Q: What is the target, and where does the binder sit on it?

A: It is a bacterial DUF2132 domain-containing protein, possibly just one domain of it. The site is a mostly helical patch rich in acidic side chains.

Q: The target sequence is MEQNSKDPLHGKRLDAILEELVDYYHGFEELGKQINIRCFNENPSINSSLKFLRKTDWARKKVESLYLYVLRQKKKKGLL

The starting design, a 66-residue minibinder, is QSQREDLEAFIAELLQKAKAGKLDESELRKFKIMAYGQFRKALKDPAVMAEFERQMAEIKAIIRSQ

In silico complex, binder last:
Amino acid sequence: MEQNSKDPLHGKRLDAILEELVDYYHGFEELGKQINIRCFNENPSINSSLKFLRKTDWARKKVESLYLYVLRQKKKKGLL
Amino acid sequence: QSQREDLEAFIAELLQKAKAGKLDESELRKFKIMAYGQFRKALKDPAVMAEFERQMAEIKAIIRSQ
Repeated sequence: MEQNSKDPLHGKRLDAILEELVDYYHGFEELGKQINIRCFNENPSINSSLKFLRKTDWARKKVESLYLYVLRQKKKKGLL
Repeated sequence: QSQREDLEAFIAELLQKAKAGKLDESELRKFKIMAYGQFRKALKDPAVMAEFERQMAEIKAIIRSQ
């Protein structure tokens, strides 16, 4: 039985997710080590990365999954 | 050398804006992200990065107190 897809990030804006990730990793350089895609490693910016992620489902899913991981880490450290 | 002085000026301006009520948390995060890129070389020094993060947290606390 396929699990009914409830997006745990429903209502969460992609730009906010990306900004929080870049903040958590202290820049695109470290974020690019977590998710090795060109938009994070070659002249990266929030706007250029958003353009790519909005049209590229597999990359967006990786970003969302990393964000969920980061939320779990913050919860473990009592930051949430 | 000059990048560290520019970073200190950048932080001082953000602090001043926060104290004046002219900076919110969303704007602060955007300035942090710009700083990671603009001051990358200075921020590679862990002591400089730790101080930067401490000052960003202080500015955030000021914003929240308003």

How do they meet?

A: The binder's second helix lies against target Glu19, Val22, Asp23, His26, Gly27 and Ile46, and its third helix also reaches His26. All structures and binding effects here are computed, and only experiments could confirm them. Each candidate makes changes to the parent sequence, the best binder so far.

Q: Binder Lys32 forms a salt bridge with target Asp23, and binder Met49 rests on target His26. What does changing both to Asn do to binding?

A: Predicted binding becomes much weaker, with no reliable placement of the binder. Short, neutral Asn probably replaces neither the charge nor the packing.

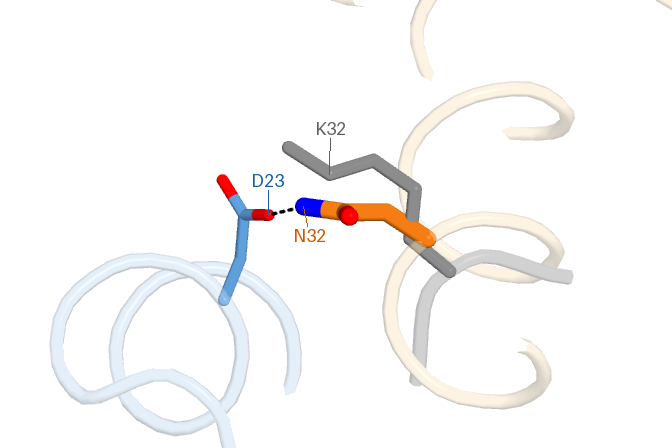
Binder Lys32 to Asn near target Asp23, with the old side chain gray, the new one orange and target residues blue. These views use one predicted model apiece and draw its polar contacts as dashes; the text follows the consensus of the predictions, so the two can differ.

Q: Binder Arg29 touches target Glu19 and, like Lys32, pairs with target Asp23. Does Arg29 to Lys with Lys32 to Arg raise binding?

A: It doesn't; predicted binding is about flat, so the parent sequence stays. Arg32 keeps its bridge, while Lys29 pairs with target Glu20 and touches Asp23. Binder Lys30 stops packing against target Glu19. Keeping both positive charges may explain the tolerance.

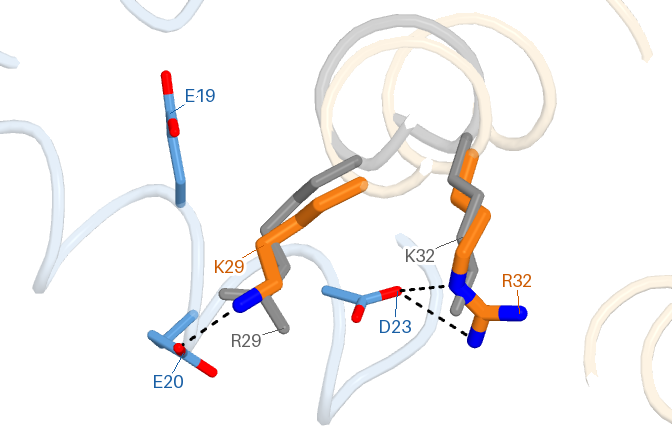
Binder Arg29 to Lys and Lys32 to Arg, with target Glu19, Glu20 and Asp23.

Q: Binder Ile33 nestles against target Glu19, Val22 and Ile46. Binder Glu53 touches target His26 near Asp23, while binder Gln16 has no lasting contact. How do Gln16 to Lys, Ile33 to Asp and Glu53 to Leu change affinity?

A: They are predicted to lower it sharply, leaving no convincing complex. A likely cause is Asp33, which puts negative charge against hydrophobic and acidic neighbours.

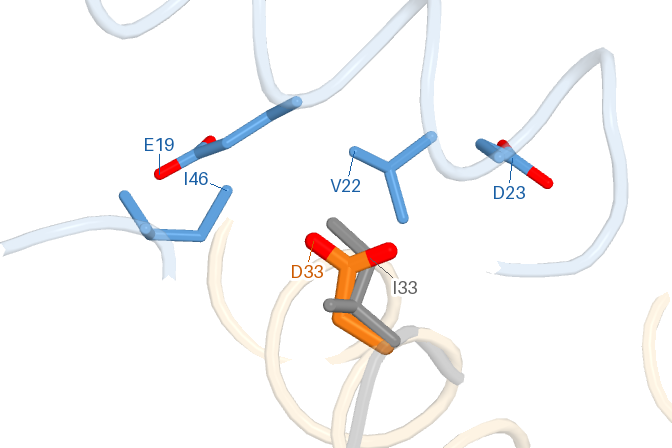
Binder Ile33 to Asp, with target Glu19, Val22, Asp23 and Ile46.

Q: Binder Tyr36 hydrogen-bonds to target Asp23 and covers His26 and Gly27, while binder Arg40 grazes target Glu29. What follows from Tyr36 to Gln with Arg40 to Val?

A: Modelled binding becomes far weaker, and the binder's position is uncertain. Losing the ring's broad surface may matter, as may losing a positive charge.

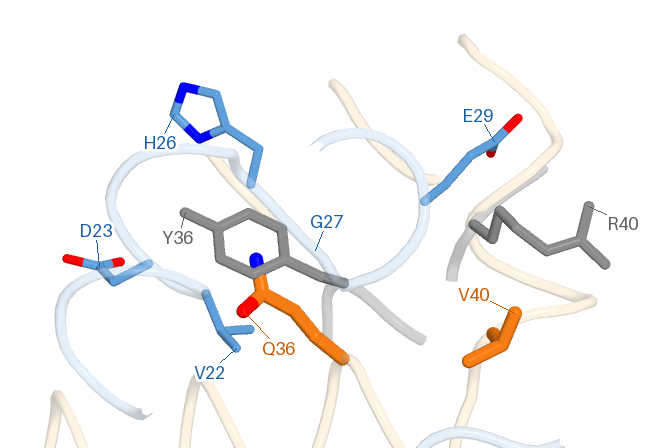
Binder Tyr36 to Gln and Arg40 to Val, with target Asp23, His26, Gly27 and Glu29.

Q: Binder Lys30 forms a salt bridge with target Glu19. Does Lys30 to Glu raise binding when joined by Tyr36 to Phe, at the ring over target His26?

A: It doesn't; expected binding falls steeply, with no dependable arrangement. Glu30 plausibly repels target Glu19, though this candidate cannot separate that from the missing hydroxyl.

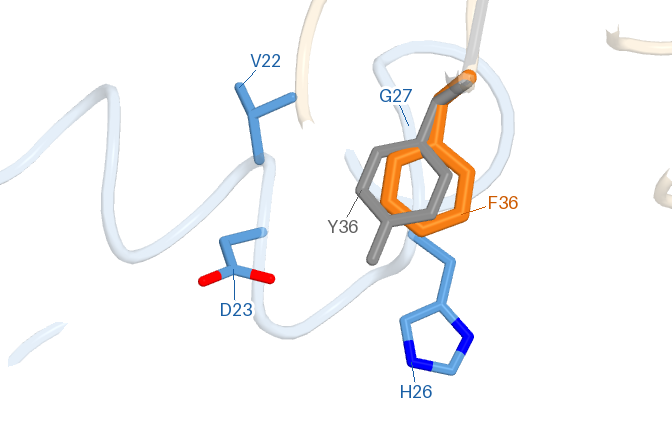
Binder Tyr36 to Phe, with target Val22, Asp23, His26 and Gly27.

Q: How is affinity affected by Ile33 to Leu, against target Val22 and Ile46, together with Glu53 to Asp, against target His26?

A: Computed affinity drops greatly, and no clear binding mode emerges. Both changes preserve chemical character, so shape or reach may matter. Leu branches differently from Ile and might fit this patch poorly.

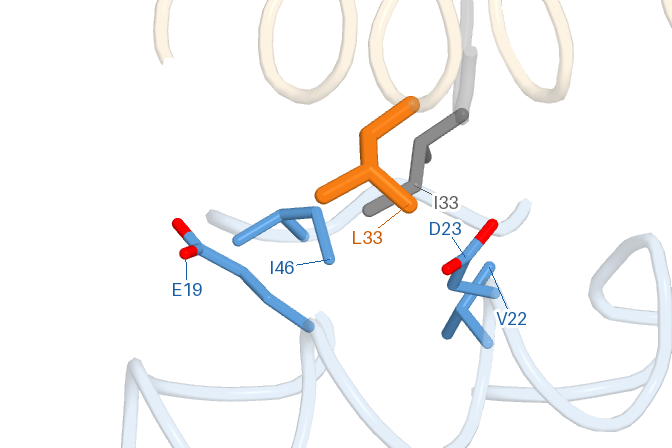
Binder Ile33 to Leu, with target Glu19, Val22, Asp23 and Ile46.

Q: Binder Lys32 and Tyr36 both engage target Asp23. What consequence does Lys32 to Arg with Tyr36 to Leu have?

A: Predicted binding becomes much weaker, without a settled interface. Arg32 is tolerated in an earlier candidate, so suspicion falls on Leu36, which is hydrophobic but lacks a flat ring.

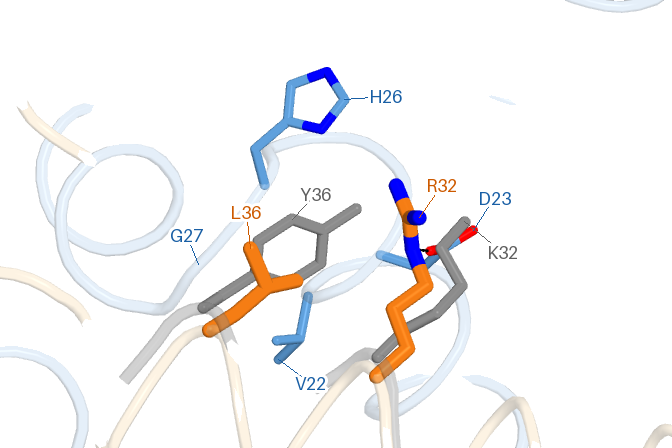
Binder Tyr36 to Leu and Lys32 to Arg, with target Val22, Asp23, His26 and Gly27.

Q: Binder Arg29, Lys30 and Arg40 face target Asp23, Glu19 and Glu29, respectively. Say whether Arg29 to Tyr, Lys30 to His and Arg40 to Tyr raise binding.

A: They don't; modelled binding is far lower, and the contacts cannot be assigned. Trading three positive side chains for largely neutral rings probably removes too much attraction to this acidic surface.

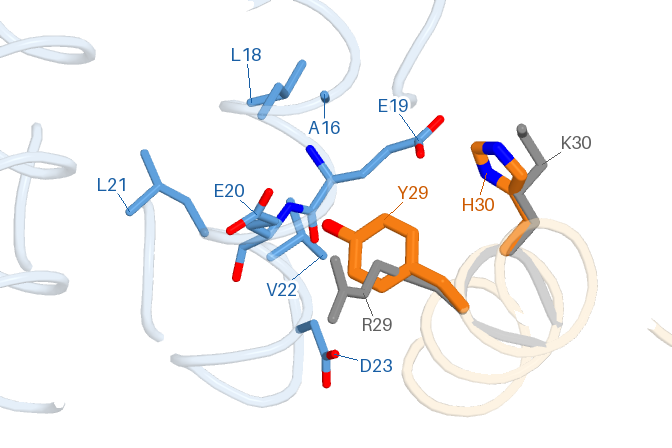
Binder Arg29 to Tyr and Lys30 to His, with target residues including Glu19, Glu20 and Asp23.

Q: How does affinity respond to Arg29 to Glu and Lys32 to Arg, both at bridges to target Asp23, plus Ile33 to Val, beside target Val22?

A: It is predicted to fall a long way, with no trustworthy fit. Glu29 would face acidic residues, and Val33 would fill less space; either could be responsible.

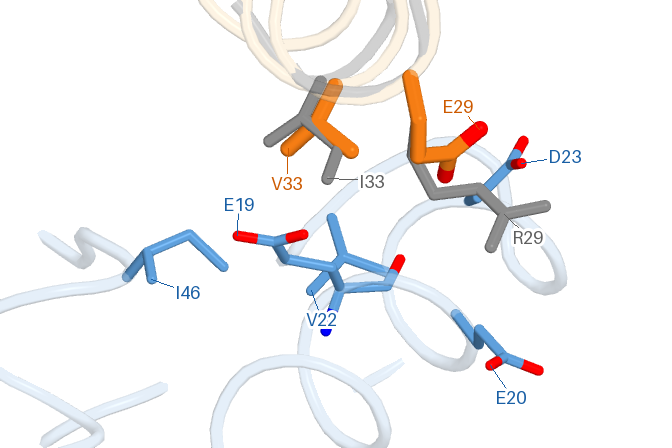
Binder Ile33 to Val and Arg29 to Glu, with target Glu19, Glu20, Val22, Asp23 and Ile46.

Q: Binder Glu27 and Asp45 make no lasting target contact, while Arg29 meets target Glu19 and Asp23. What do Glu27 to Ala, Arg29 to Ile and Asp45 to Asn do to binding?

A: Predicted binding becomes stronger, and this candidate becomes the parent sequence. Ile29 leans on target Glu19, giving up the salt bridge, and Ala27 and Asn45 still make no steady contact. Removing two negative charges may ease repulsion from the target, or Ile may pack favorably, but no single change can be credited.

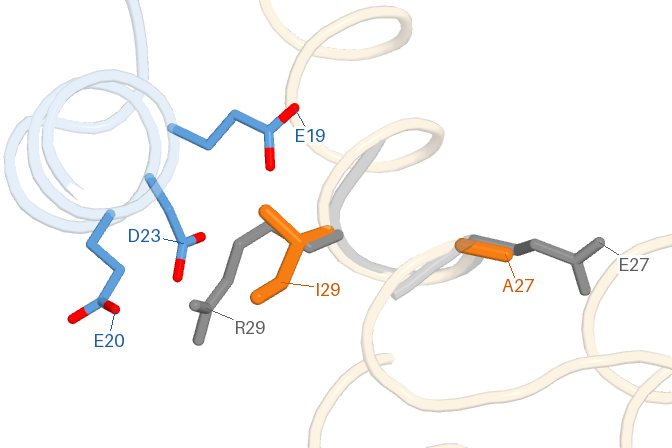
Binder Arg29 to Ile and Glu27 to Ala, with target Glu19, Glu20 and Asp23.

Q: Binder Lys30 still pairs with target Glu19, and binder Tyr36 hydrogen-bonds to target Asp23. Does Lys30 to Arg with Tyr36 to Phe raise binding?

A: It does in the prediction, and both changes carry forward. Arg30 keeps the bridge and adds a hydrogen bond to target Asn47. Phe36 loses its hydrogen bond but retains the ring packing, and binder Glu53 switches from packing to hydrogen bonding with target His26. Arginine's extra bonding capacity may outweigh the lost hydroxyl.

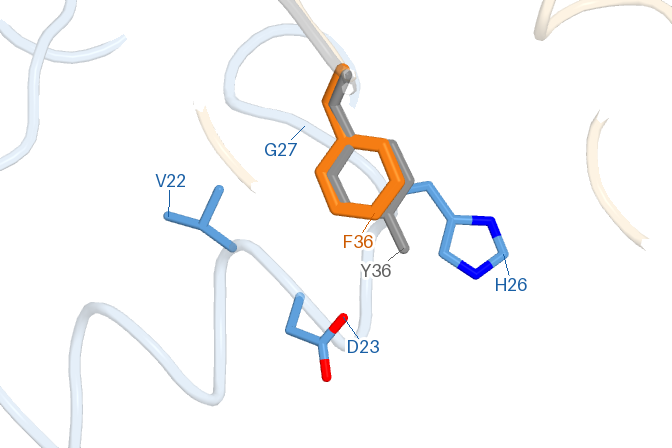
Binder Tyr36 to Phe, with target Val22, Asp23, His26 and Gly27.

Q: With binder Arg30 holding target Glu19 and Asn47, and binder Glu53 holding target His26, how do Arg30 to Met and Glu53 to His change affinity?

A: Expected affinity is far lower, and the complex is poorly defined. Met cannot reproduce arginine's polar contacts, which probably contributes, and His53 may also disturb its site.

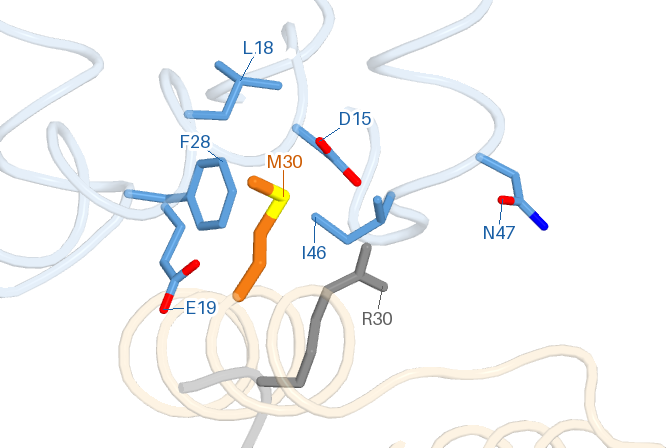
Binder Arg30 to Met, with target residues including Glu19, Ile46 and Asn47.

Q: Binder Phe36 lies across target Asp23, His26 and Gly27. What happens with Phe36 to Lys plus Glu53 to Asp, at the hydrogen bond to target His26?

A: Computed binding becomes much weaker, with no secure placement. Even beside an acidic residue, a flexible positive chain seems a poor substitute for the ring.

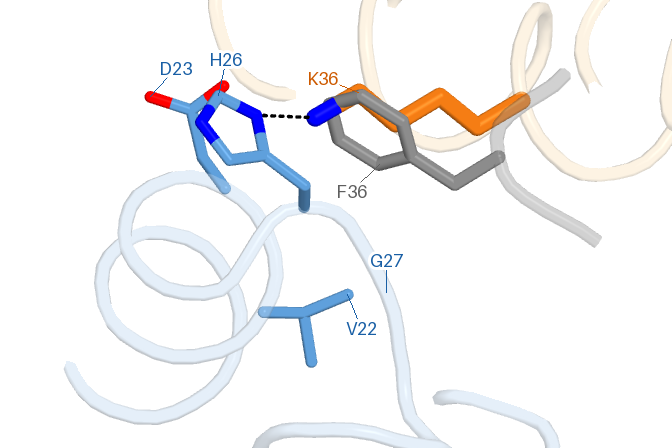
Binder Phe36 to Lys, with target Val22, Asp23, His26 and Gly27.

Q: Binder Arg40 now forms a salt bridge with target Glu29, and binder Glu53 bonds to target His26 near Asp23. Does changing both binder residues to Lys raise binding?

A: It doesn't; predicted binding drops heavily. Lys53 touches and hydrogen-bonds to target His26, but Lys40 has no stable partner. Binder Arg30 also loses its bridge to target Glu19, and binder Met49 leaves target His26. These scattered losses probably outweigh any relief of charge repulsion.

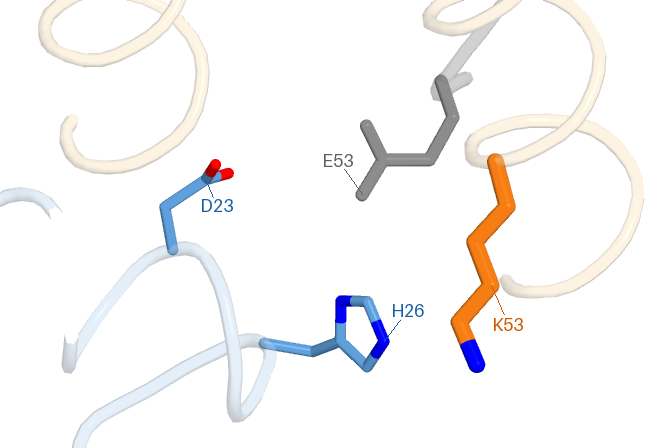
Binder Glu53 to Lys, with target Asp23 and His26.

Q: How does affinity change with Arg30 to Glu, at the bridge to target Glu19, and Glu53 to Arg, at the bond to target His26?

A: Modelled affinity falls sharply, and the binder finds no definite position. As before, Glu30 would confront target Glu19 with a like charge, a plausible cause.

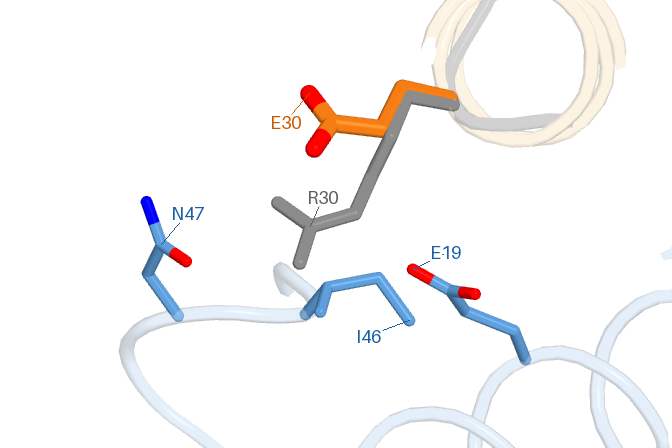
Binder Arg30 to Glu, with target Glu19, Ile46 and Asn47.

Q: Binder Phe36 and Glu53 both contact target His26. What consequence do Phe36 to Gln and Glu53 to Ser have?

A: Predicted binding becomes far weaker, leaving the interface unresolved. Gln lacks the aromatic face, and Ser may be too short to keep the hydrogen bond.

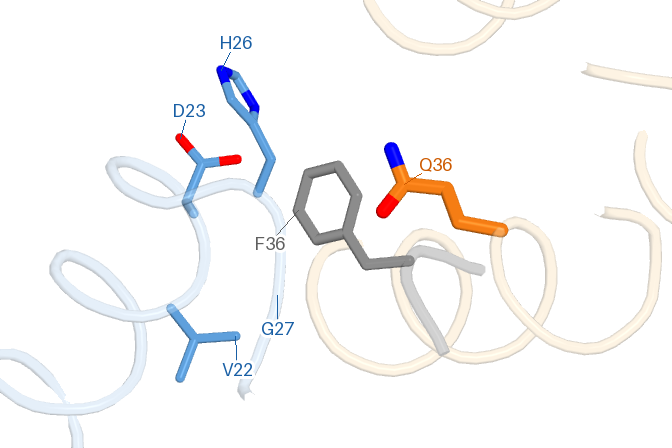
Binder Phe36 to Gln, with target Val22, Asp23, His26 and Gly27.

Q: At those same two contacts with target His26, say whether Phe36 to Tyr and Glu53 to Asp raise binding.

A: They do in the prediction, and both enter the parent sequence. Tyr36 keeps the ring packing and hydrogen-bonds to the side chain and backbone of target Asp23. Binder Asp53 still bonds to target His26, but its charge no longer crowds Asp23. Added bonding and reduced repulsion may both help. This also suggests that Leu33 and Lys36 are the main liabilities in the earlier Asp53 candidates.

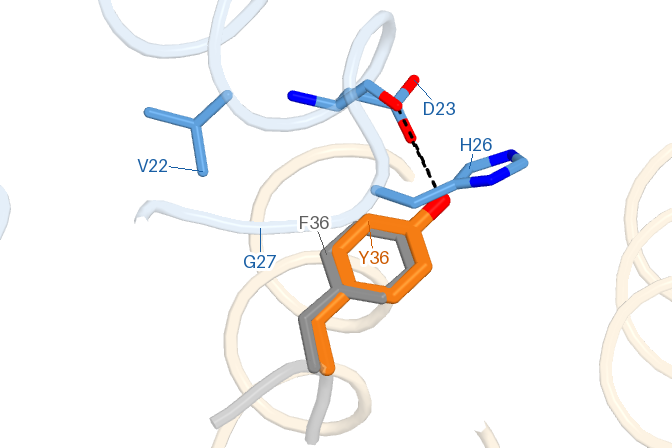
Binder Phe36 to Tyr, with target Val22, Asp23, His26 and Gly27.

Q: Binder Ile33, Tyr36 and Arg40 engage target Val22, Asp23 and Glu29, respectively. How do Ile33 to Ser, Tyr36 to Phe and Arg40 to Gln change affinity?

A: They are expected to lower it greatly, with no credible bound arrangement. Since Phe36 is tolerated elsewhere, losing the hydrophobic packing at 33 or the salt bridge at 40 is the likelier cause.

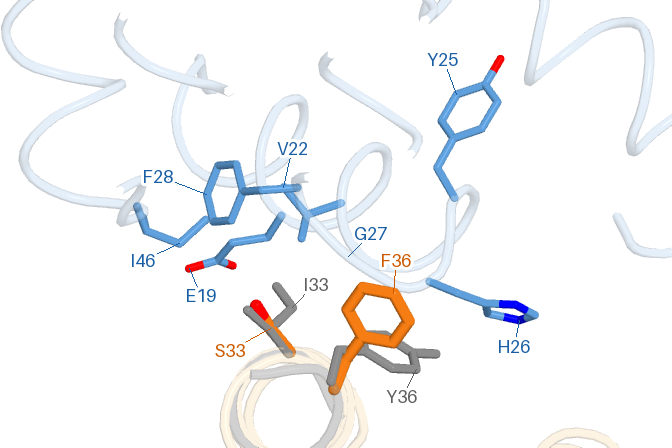
Binder Tyr36 to Phe and Ile33 to Ser, with target residues including Val22, His26 and Ile46.

Q: Binder Lys32 pairs with target Asp23, binder Ile33 sits against target Val22 and Ile46, and binder Ala47 has no regular contact. What do Lys32 to Arg, Ile33 to Ala and Ala47 to Ser do?

A: Computed binding becomes much weaker, and the binder's placement is unreliable. Ala is probably too small to cover the patch that Ile occupies.

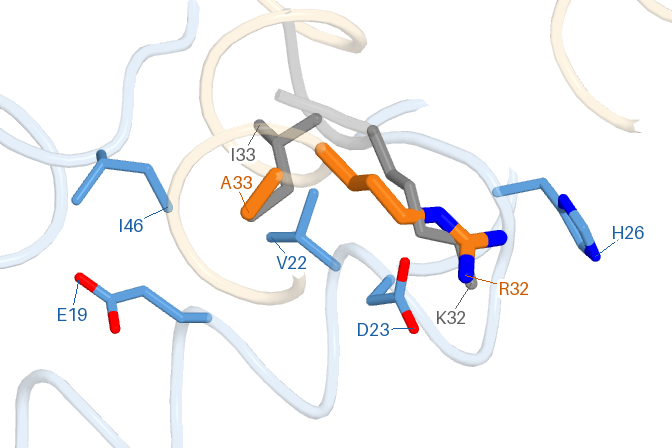
Binder Ile33 to Ala and Lys32 to Arg, with target Glu19, Val22, Asp23, His26 and Ile46.

Q: Which design comes out best overall?

A: It carries Glu27 to Ala, Arg29 to Ile, Lys30 to Arg, Asp45 to Asn and Glu53 to Asp, with Tyr36 restored. It has a confidently modelled interface and is predicted to bind far better than the starting design.

Its sequence is QSQREDLEAFIAELLQKAKAGKLDESALIRFKIMAYGQFRKALKNPAVMAEFDRQMAEIKAIIRSQ

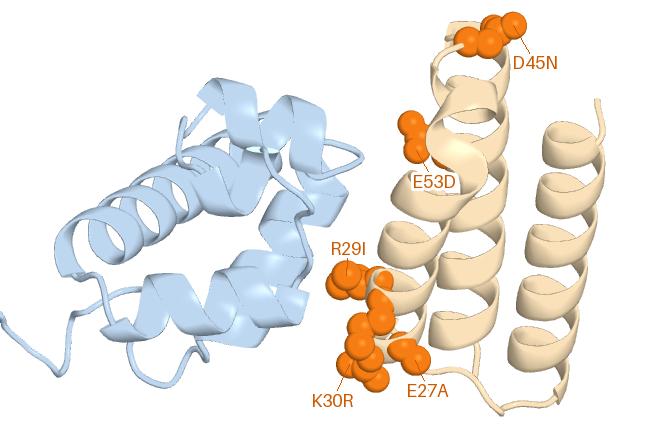
The final complex, with the target pale blue, the binder pale orange and side chains that differ from the start as orange spheres.

Q: What does this target want from a binder?

A: The predictions favor a closely fitted centre: Ile at binder position 33 against target Val22 and Ile46, and an aromatic ring at binder position 36 across target Asp23, His26 and Gly27. Phe serves there, and Tyr adds hydrogen bonds.

Around that centre, they favor positive side chains at binder positions 30, 32 and 40, facing target Glu19, Asp23 and Glu29. In the final binder, Lys32 and Arg40 form salt bridges, while Arg30 only packs against its partner. Position 29 can be hydrophobic, and binder Met49 and the short Asp53 meet target His26. Trimming negative charge outside the interface may help too.

The predictions argue against acids at binder positions 29 and 30, nonaromatic residues at 36, and replacing Ile33 or Arg40. Because every candidate combines changes, each of these preferences remains an inference.